# Designing an antibody Fv against a DUF1064 domain-containing protein

Target, from a marine sediment metagenome: MNKYGAVRTFSALCGRQFDSKAEMRRAEELALMEKGDLIMDLEYQVKFVLCAKPRITITVDFKYYDCEKRLKVHEDVKGILTRDFRTKMAWLEQLHGIQVILSGNQDKLWKGY

Starting Fv, numbered sequentially along each chain: VH: EVQLVESGGGLVQPGGSLRLSCAASEFTFDMYAMSWVRQAPGKGLEWVSVIYPTGRSDYADSVKGRFTISRDNSKNTLYLQMNSLRAEDTGVYYCARNEKRVFAYWGQGTLVTVSS VL: DIQMTQSPSSLSASVGDRVTITCQASQDISNYLNWYQQKPGKAPKLLIFDATSLQTGVPSRFSASGSGTDFTFTISSLQPEDIATYYCHQSDDLPFTFGQGTRLEIK

Structure prediction before any mutation:
Amino acid sequence: MNKYGAVRTFSALCGRQFDSKAEMRRAEELALMEKGDLIMDLEYQVKFVLCAKPRITITVDFKYYDCEKRLKVHEDVKGILTRDFRTKMAWLEQLHGIQVILSGNQDKLWKGY
Amino acid sequence: EVQLVESGGGLVQPGGSLRLSCAASEFTFDMYAMSWVRQAPGKGLEWVSVIYPTGRSDYADSVKGRFTISRDNSKNTLYLQMNSLRAEDTGVYYCARNEKRVFAYWGQGTLVTVSS
Amino acid sequence: DIQMTQSPSSLSASVGDRVTITCQASQDISNYLNWYQQKPGKAPKLLIFDATSLQTGVPSRFSASGSGTDFTFTISSLQPEDIATYYCHQSDDLPFTFGQGTRLEIK
Repeated sequence: MNKYGAVRTFSALCGRQFDSKAEMRRAEELALMEKGDLIMDLEYQVKFVLCAKPRITITVDFKYYDCEKRLKVHEDVKGILTRDFRTKMAWLEQLHGIQVILSGNQDKLWKGY
Repeated sequence: EVQLVESGGGLVQPGGSLRLSCAASEFTFDMYAMSWVRQAPGKGLEWVSVIYPTGRSDYADSVKGRFTISRDNSKNTLYLQMNSLRAEDTGVYYCARNEKRVFAYWGQGTLVTVSS
Repeated sequence: DIQMTQSPSSLSASVGDRVTITCQASQDISNYLNWYQQKPGKAPKLLIFDATSLQTGVPSRFSASGSGTDFTFTISSLQPEDIATYYCHQSDDLPFTFGQGTRLEIK
């Protein structure tokens, strides 16, 4: 058992805390994929400014390069997909051409129901 | 410490075949991509092929269609099947473990000579 | 394919000299540039990865700098055991490619 100050949400493999066990589990999976050269340039909690005034942002859980598909991936682990987040994802796509992939380990809701 | 030991090199005629092996130890073999890198006599280094933990592989154009990289994770062994060998394939073949696409660990190499 | 051009091809220097080797990429490779040492009859040994990071166990007289397309490798005070051929290697995109090498000799 790994014990740190923020117990259970801290990942020794990733060297950081996560907001949920689902996010941490996916982060560790991605970190192992990076070790195995399946992806590269893994980043966590990637922030985009959608509007400067008023200030509106979206934070995406993960960004990485998929070495097989040769493309950048922006991925977010969501338990509940709020209307606010869906609006921000559409906004991000309009501004930058970025489509956020939604993932969750056990729930079809991540496929954009 | 990481150990990589190549074997299977030798003398072969053009058009012939040869299978190289690399025995790996002292690390979790199935978590890493593995590469073959070769060096012609008196020449520089050339990446040949990589195999990923998933079993997917990539090849240099010069060997594509003739060489097949494979791995047996139960035996901690990397393979390179070389078919339709040419004189320009002559060289020392190194087994390397990739670490974020960098070759931090190398075997001592095995010599392949393709000669008429 | 990303072509790596190394300079010089060979180099003679005295013990204690500062030695500099350069490597140029045909396109921007960010910091995905690595340096290897190969002694005669031996496998290459990684010295520096990600343009500037010293591999564990490598003496501090070895250093490197650069990003993008232009990279520099330096031995601050040449030692007799540094006789080798040195290679740069780009790890940005497949196929991975190496420079042609720099053969270093002691005067």

All structures and binding outcomes here are predicted by computation, not measured.

## The edges of the interface

Q: In VL CDR3, Asp92 grazes target Met40 and Asp93 salt-bridges target Arg70. Would VL p.Asp92Glu with p.Asp93Asn outcompete the template (the best design so far, here the starting Fv)?

A: No, it is predicted to lose, and has no reliable pose. Neutralizing the partner of Arg70 may contribute.

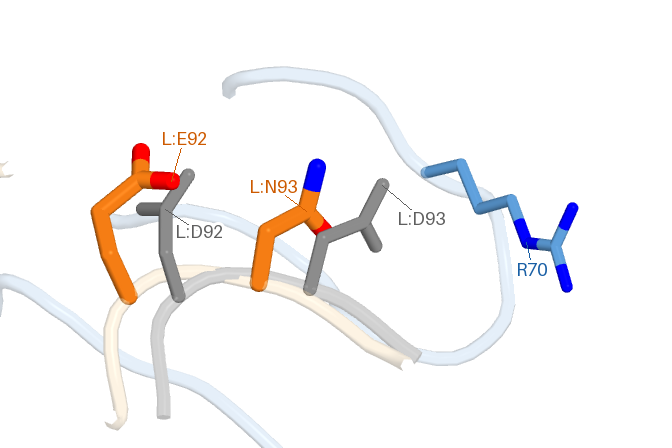
VL p.Asp92Glu and p.Asp93Asn near target Arg70, with old side chains gray, new ones orange and target residues blue. These views use one predicted model apiece and draw its polar contacts as dashes; only those that persist from model to model count as bonds in the text.

Q: VH Tyr52 packs against target Asp37 and Leu38, VH Arg56 salt-bridges target Glu68, and VH Arg101 contacts target Asp37 and Met40. Do VH p.Tyr52Trp, p.Arg56Phe and p.Arg101Ala damage binding?

A: Yes, predicted binding suffers badly. Losing two positive charges beside acidic residues is a plausible cause.

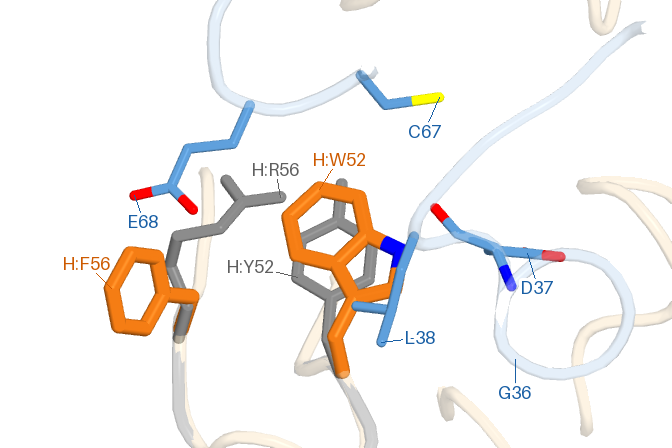
VH p.Tyr52Trp and p.Arg56Phe overlaid on the template pose near target Asp37, Leu38 and Glu68.

Q: VH Tyr32, in CDR1, rests against Lys35 of a target helix. What would you anticipate from VH p.Tyr32Phe?

A: A steep predicted decline. Only a hydroxyl is removed, and the template's contacts do not explain the loss.

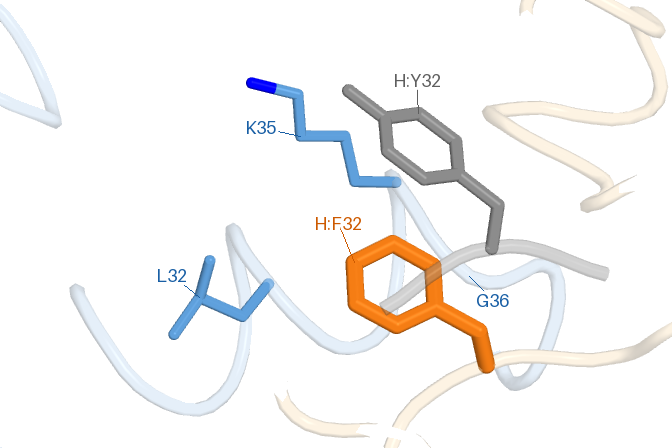
VH p.Tyr32Phe near target Leu32, Lys35 and Gly36.

Q: VH Met31 brushes that helix, VH Pro53 lies against target Gly36 and Leu38, and VL Tyr32 touches target Met40 and hydrogen-bonds to Asp41. Are VH p.Met31Ile, VH p.Pro53Ile and VL p.Tyr32Arg bad news?

A: Yes, very bad news in the prediction. Losing proline's rigidity might reshape VH CDR2, but no mutation is isolated.

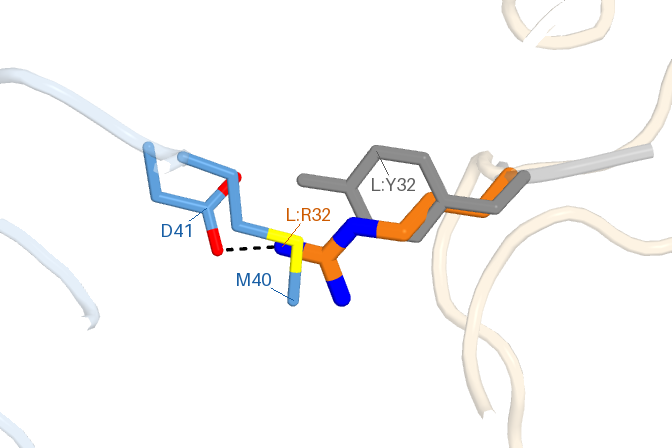
VL p.Tyr32Arg near target Met40 and Asp41.

## The target's Asp37–Asp41 loop

Q: VH Arg101, in CDR3, packs against target Asp37 and Met40, and its backbone hydrogen-bonds to Asp37. Which binds more strongly, VH p.Arg101Val or the template?

A: The template, by a wide predicted margin. Short, neutral valine probably cannot match arginine's reach along this acidic loop.

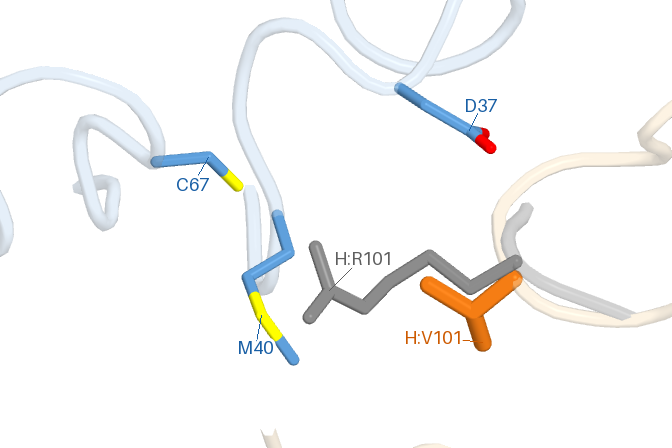
VH p.Arg101Val overlaid on the template pose near target Asp37, Met40 and Cys67.

Q: VH Pro53 contacts target Gly36 and Leu38, VH Asn98 hydrogen-bonds to target Asp37, and VH Glu99 skims target Lys35 and Asp37. Would VH p.Pro53Asn, p.Asn98His and p.Glu99Tyr outcompete the template?

A: No, the variant is predicted to lose heavily. Larger side chains may crowd Asp37, though there is no dependable pose to check.

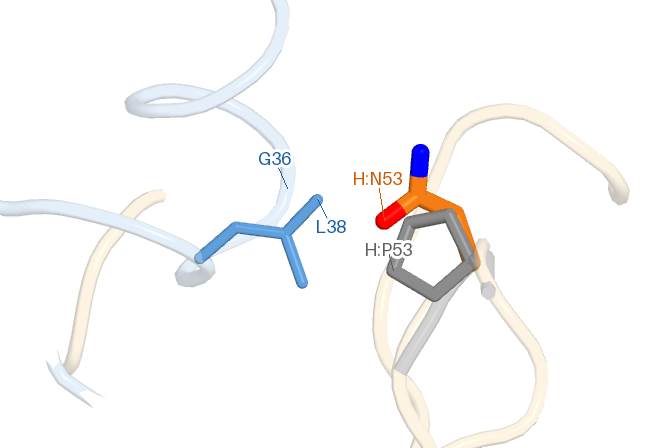
VH p.Pro53Asn overlaid on the template pose near target Gly36 and Leu38.

Q: VL Tyr32, in CDR1, leans on target Met40 and hydrogen-bonds to Asp41. Does VL p.Tyr32Lys damage binding?

A: No, predicted binding improves greatly, and this becomes the template. Lysine forms a salt bridge with Asp41, probably a better match for the carboxylate than a neutral hydroxyl. Arginine here lost earlier, but alongside other mutations.

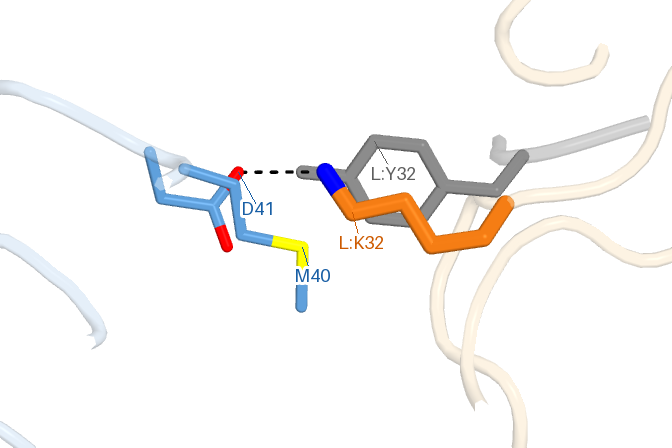
VL p.Tyr32Lys near target Met40 and Asp41.

## The target helix and neighboring loop

Q: VH Met31 now packs against target Lys35, while VH Glu99 and VL Leu94 graze target Asp37 and Arg70, respectively. What would you anticipate from VH p.Met31Phe, VH p.Glu99Lys and VL p.Leu94Phe?

A: A sharp predicted decline. Added bulk, or a positive charge near Lys35, could be responsible.

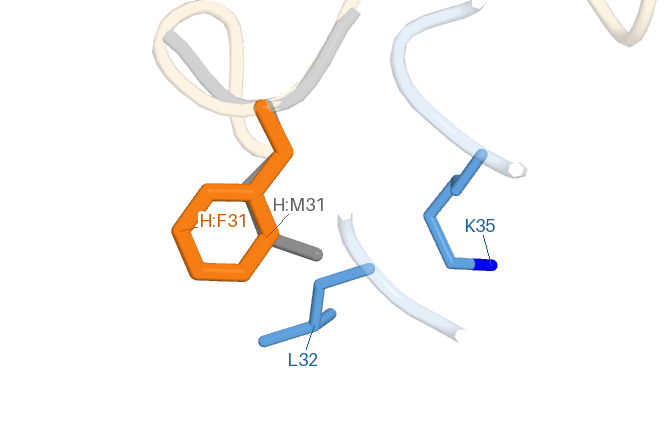
VH p.Met31Phe overlaid on the template pose near target Leu32 and Lys35.

Q: VH Tyr32 contacts target Lys35, and VH Tyr52 covers target Asp37 and Leu38. Are VH p.Tyr32Trp and p.Tyr52His bad news?

A: Yes, predicted binding falls steeply. Tryptophan may be too bulky, or histidine too small and polar for Leu38.

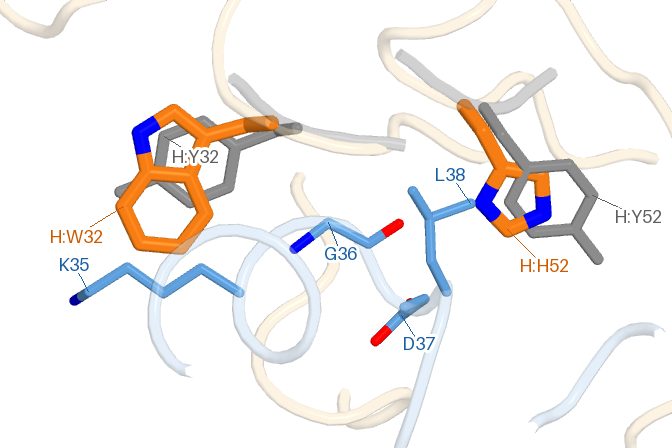
VH p.Tyr32Trp and p.Tyr52His near target Lys35, Asp37 and Leu38.

Q: VH Lys100 salt-bridges target Glu34, VH Arg101 packs against target Asp37 and Met40, and both backbones bond to Asp37. How does VH p.Lys100Arg with p.Arg101Leu rank against the template?

A: The template is predicted to bind far more strongly. Given valine's result, losing Arg101 is the likelier cause.

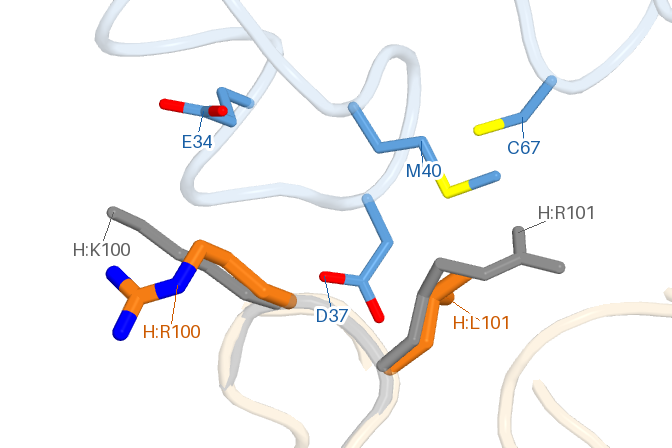
VH p.Lys100Arg and p.Arg101Leu overlaid on the template pose near target Glu34, Asp37 and Met40.

Q: VH Tyr52, Pro53 and Arg101 together cover target Gly36, Asp37, Leu38 and Met40. Would VH p.Tyr52Gly, p.Pro53Gln and p.Arg101Gly outcompete the template?

A: No, it is predicted to trail far behind. Glycines remove packing surface and probably loosen both binder loops.

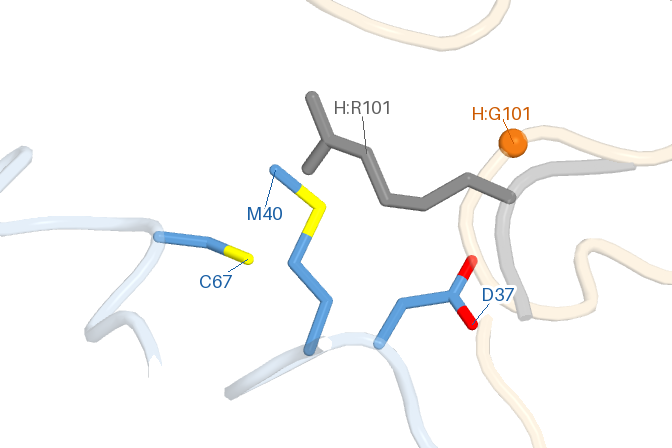
VH p.Arg101Gly overlaid on the template pose near target Asp37, Met40 and Cys67.

Q: VH Tyr32 sits against target Lys35, and VL Asp93 pairs with target Arg70. Do VH p.Tyr32Gly and VL p.Asp93Asn damage binding?

A: Yes, predicted binding suffers severely. Either the lost packing or the lost charge could account for it.

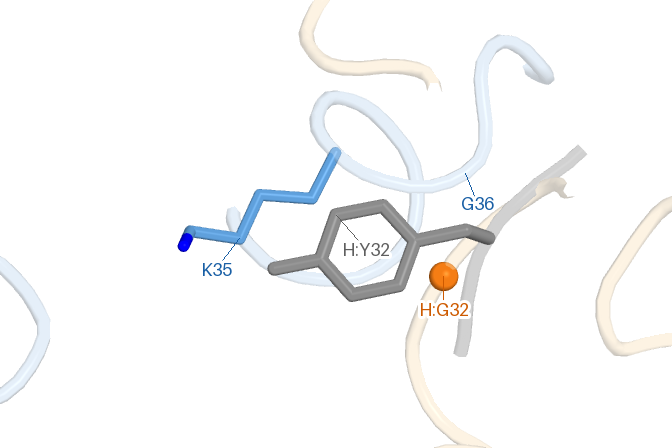
VH p.Tyr32Gly near target Lys35 and Gly36.

Q: VH Met31 touches target Lys35, and VH Lys100 salt-bridges target Glu34 while its backbone bonds to Asp37. What would you anticipate from VH p.Met31Ile with p.Lys100Tyr?

A: A predicted improvement, and both enter the template. VH Ile31 still touches Lys35, while VH Tyr100 keeps the backbone bond and packs against Glu34 and Lys35. Its broad ring may compensate for the lost salt bridge, though neither mutation is tested alone. VL Lys32 also gains packing against target Met40, and VL Leu94 a backbone hydrogen bond to target Arg70.

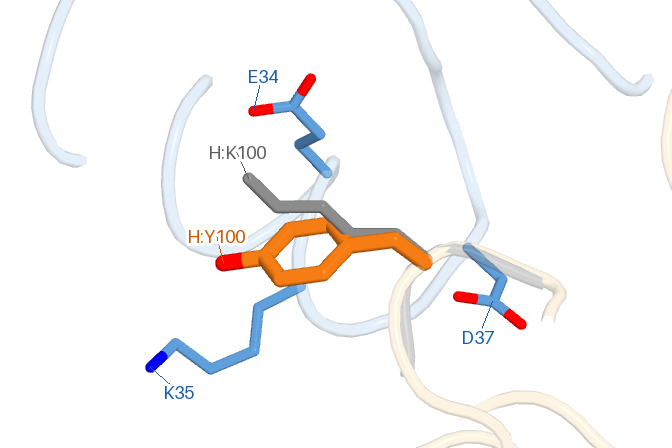
VH p.Lys100Tyr near target Glu34, Lys35 and Asp37.

## Around target Asp37, Met40 and Arg70

Q: VH Tyr52 covers target Asp37 and Leu38, and VH Asn98 hydrogen-bonds to Asp37. Are VH p.Tyr52Lys and p.Asn98Thr bad news?

A: Yes, the predicted loss is large. Lysine lacks a flat face for Leu38, and threonine may fall short of Asp37.

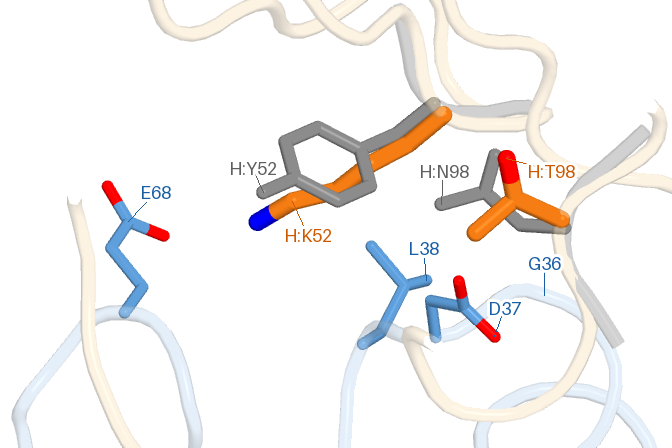
VH p.Tyr52Lys and p.Asn98Thr overlaid on the template pose near target Asp37 and Leu38.

Q: VH Ser57, in CDR2, has no consistent target contact. Which binds more strongly, VH p.Ser57Thr or the template?

A: Neither; they look equivalent in the prediction, so the template stays. Threonine makes no lasting contact either, which probably explains the tie, although VL Leu94 loses its bond to target Arg70.

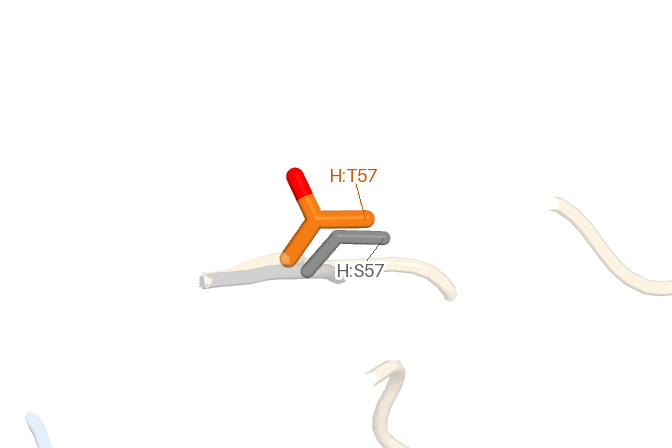
VH p.Ser57Thr, with no target residue close enough to draw.

Q: VH Tyr32 contacts target Lys35, VL Asp92 skims target Met40, and the VL Leu94 backbone bonds to target Arg70. Would VH p.Tyr32Met, VL p.Asp92Tyr and VL p.Leu94Ile outcompete the template?

A: Yes, the variant is predicted to win, and becomes the template. VH Met32 and VL Ile94 preserve the old contacts, while VL Tyr92 packs against Met40, whose nonpolar side chain plausibly prefers a ring to a carboxylate. VH Ile31 leaves Lys35, but VH Asn98 gains packing against target Asp37, and VH Tyr100 and Arg101 add hydrogen bonds to the target backbone. The credit cannot be divided.

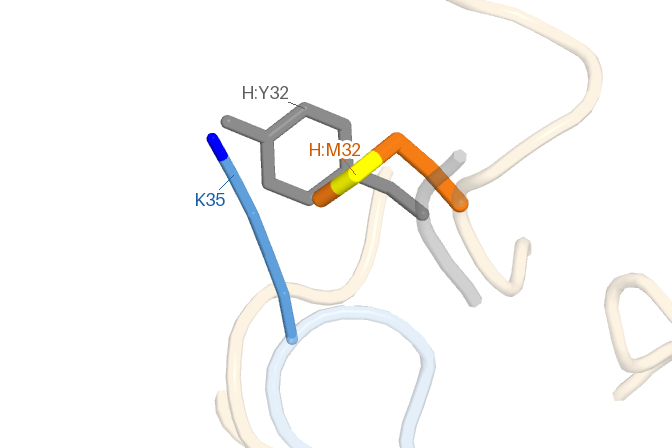
VH p.Tyr32Met near target Lys35.

Q: VH Arg101 now bonds to target Asp37 through both backbone and side chain, and also touches Met40 and Cys67. VL Asp93 salt-bridges target Arg70. Do VH p.Arg101Pro and VL p.Asp93Arg damage binding?

A: Yes, predicted binding drops sharply. Proline has no backbone NH to donate, and the new arginine probably repels Arg70.

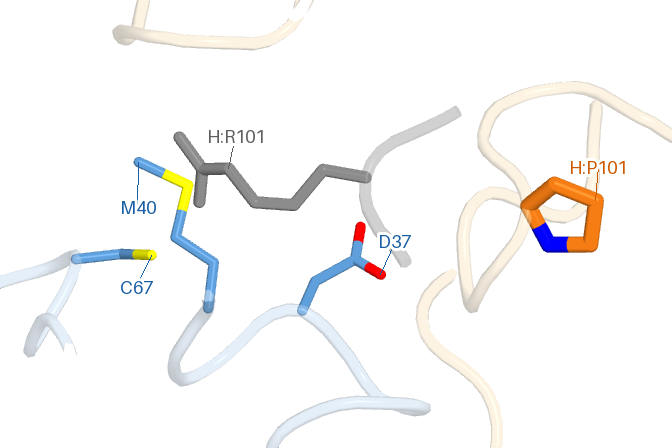
VH p.Arg101Pro overlaid on the template pose near target Asp37, Met40 and Cys67.

Q: VH Arg101 spans target Asp37, Met40 and Cys67. What would you anticipate from VH p.Arg101Tyr alone?

A: A large predicted decline, with no reliable pose. Size alone seems insufficient; arginine's charge and flexible reach probably matter too.

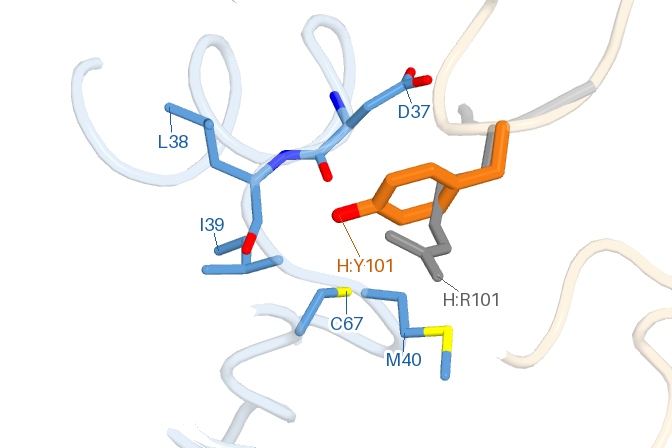
VH p.Arg101Tyr overlaid on the template pose near target Asp37, Met40 and Cys67.

## What the target wants

The best design carries VH p.Met31Ile, p.Tyr32Met and p.Lys100Tyr with VL p.Tyr32Lys, p.Asp92Tyr and p.Leu94Ile. It has a confidently modelled interface and is predicted to bind far better than the starting Fv.

Best design: VH: EVQLVESGGGLVQPGGSLRLSCAASEFTFDIMAMSWVRQAPGKGLEWVSVIYPTGRSDYADSVKGRFTISRDNSKNTLYLQMNSLRAEDTGVYYCARNEYRVFAYWGQGTLVTVSS VL: DIQMTQSPSSLSASVGDRVTITCQASQDISNKLNWYQQKPGKAPKLLIFDATSLQTGVPSRFSASGSGTDFTFTISSLQPEDIATYYCHQSYDIPFTFGQGTRLEIK

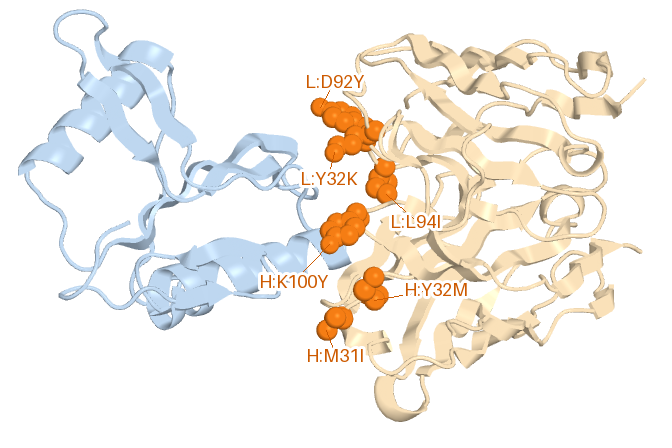
The final complex, with the target pale blue, the binder pale orange and mutated side chains as orange spheres.

The predictions favor surrounding target Asp37 with hydrogen bonds from VH Asn98 and the backbones of VH Tyr100 and Arg101. They also favor opposite charges: VL Lys32 for target Asp41, the clearest single gain, and, on evidence from combined mutations, VL Asp93 for target Arg70 and VH Arg56 for target Glu68.

Elsewhere they favor packing: VH Tyr100 and Met32 against the target's Glu34–Lys35 helix surface, VH Tyr52 and Pro53 over target Gly36–Leu38, and VL Tyr92 against target Met40.

They argue against replacing VH Arg101 or putting phenylalanine at VH position 32. Every variant altering VH Tyr52, Pro53, Asn98, Glu99 or VL Asp93 is also predicted to lose, though none of those mutations is tested alone.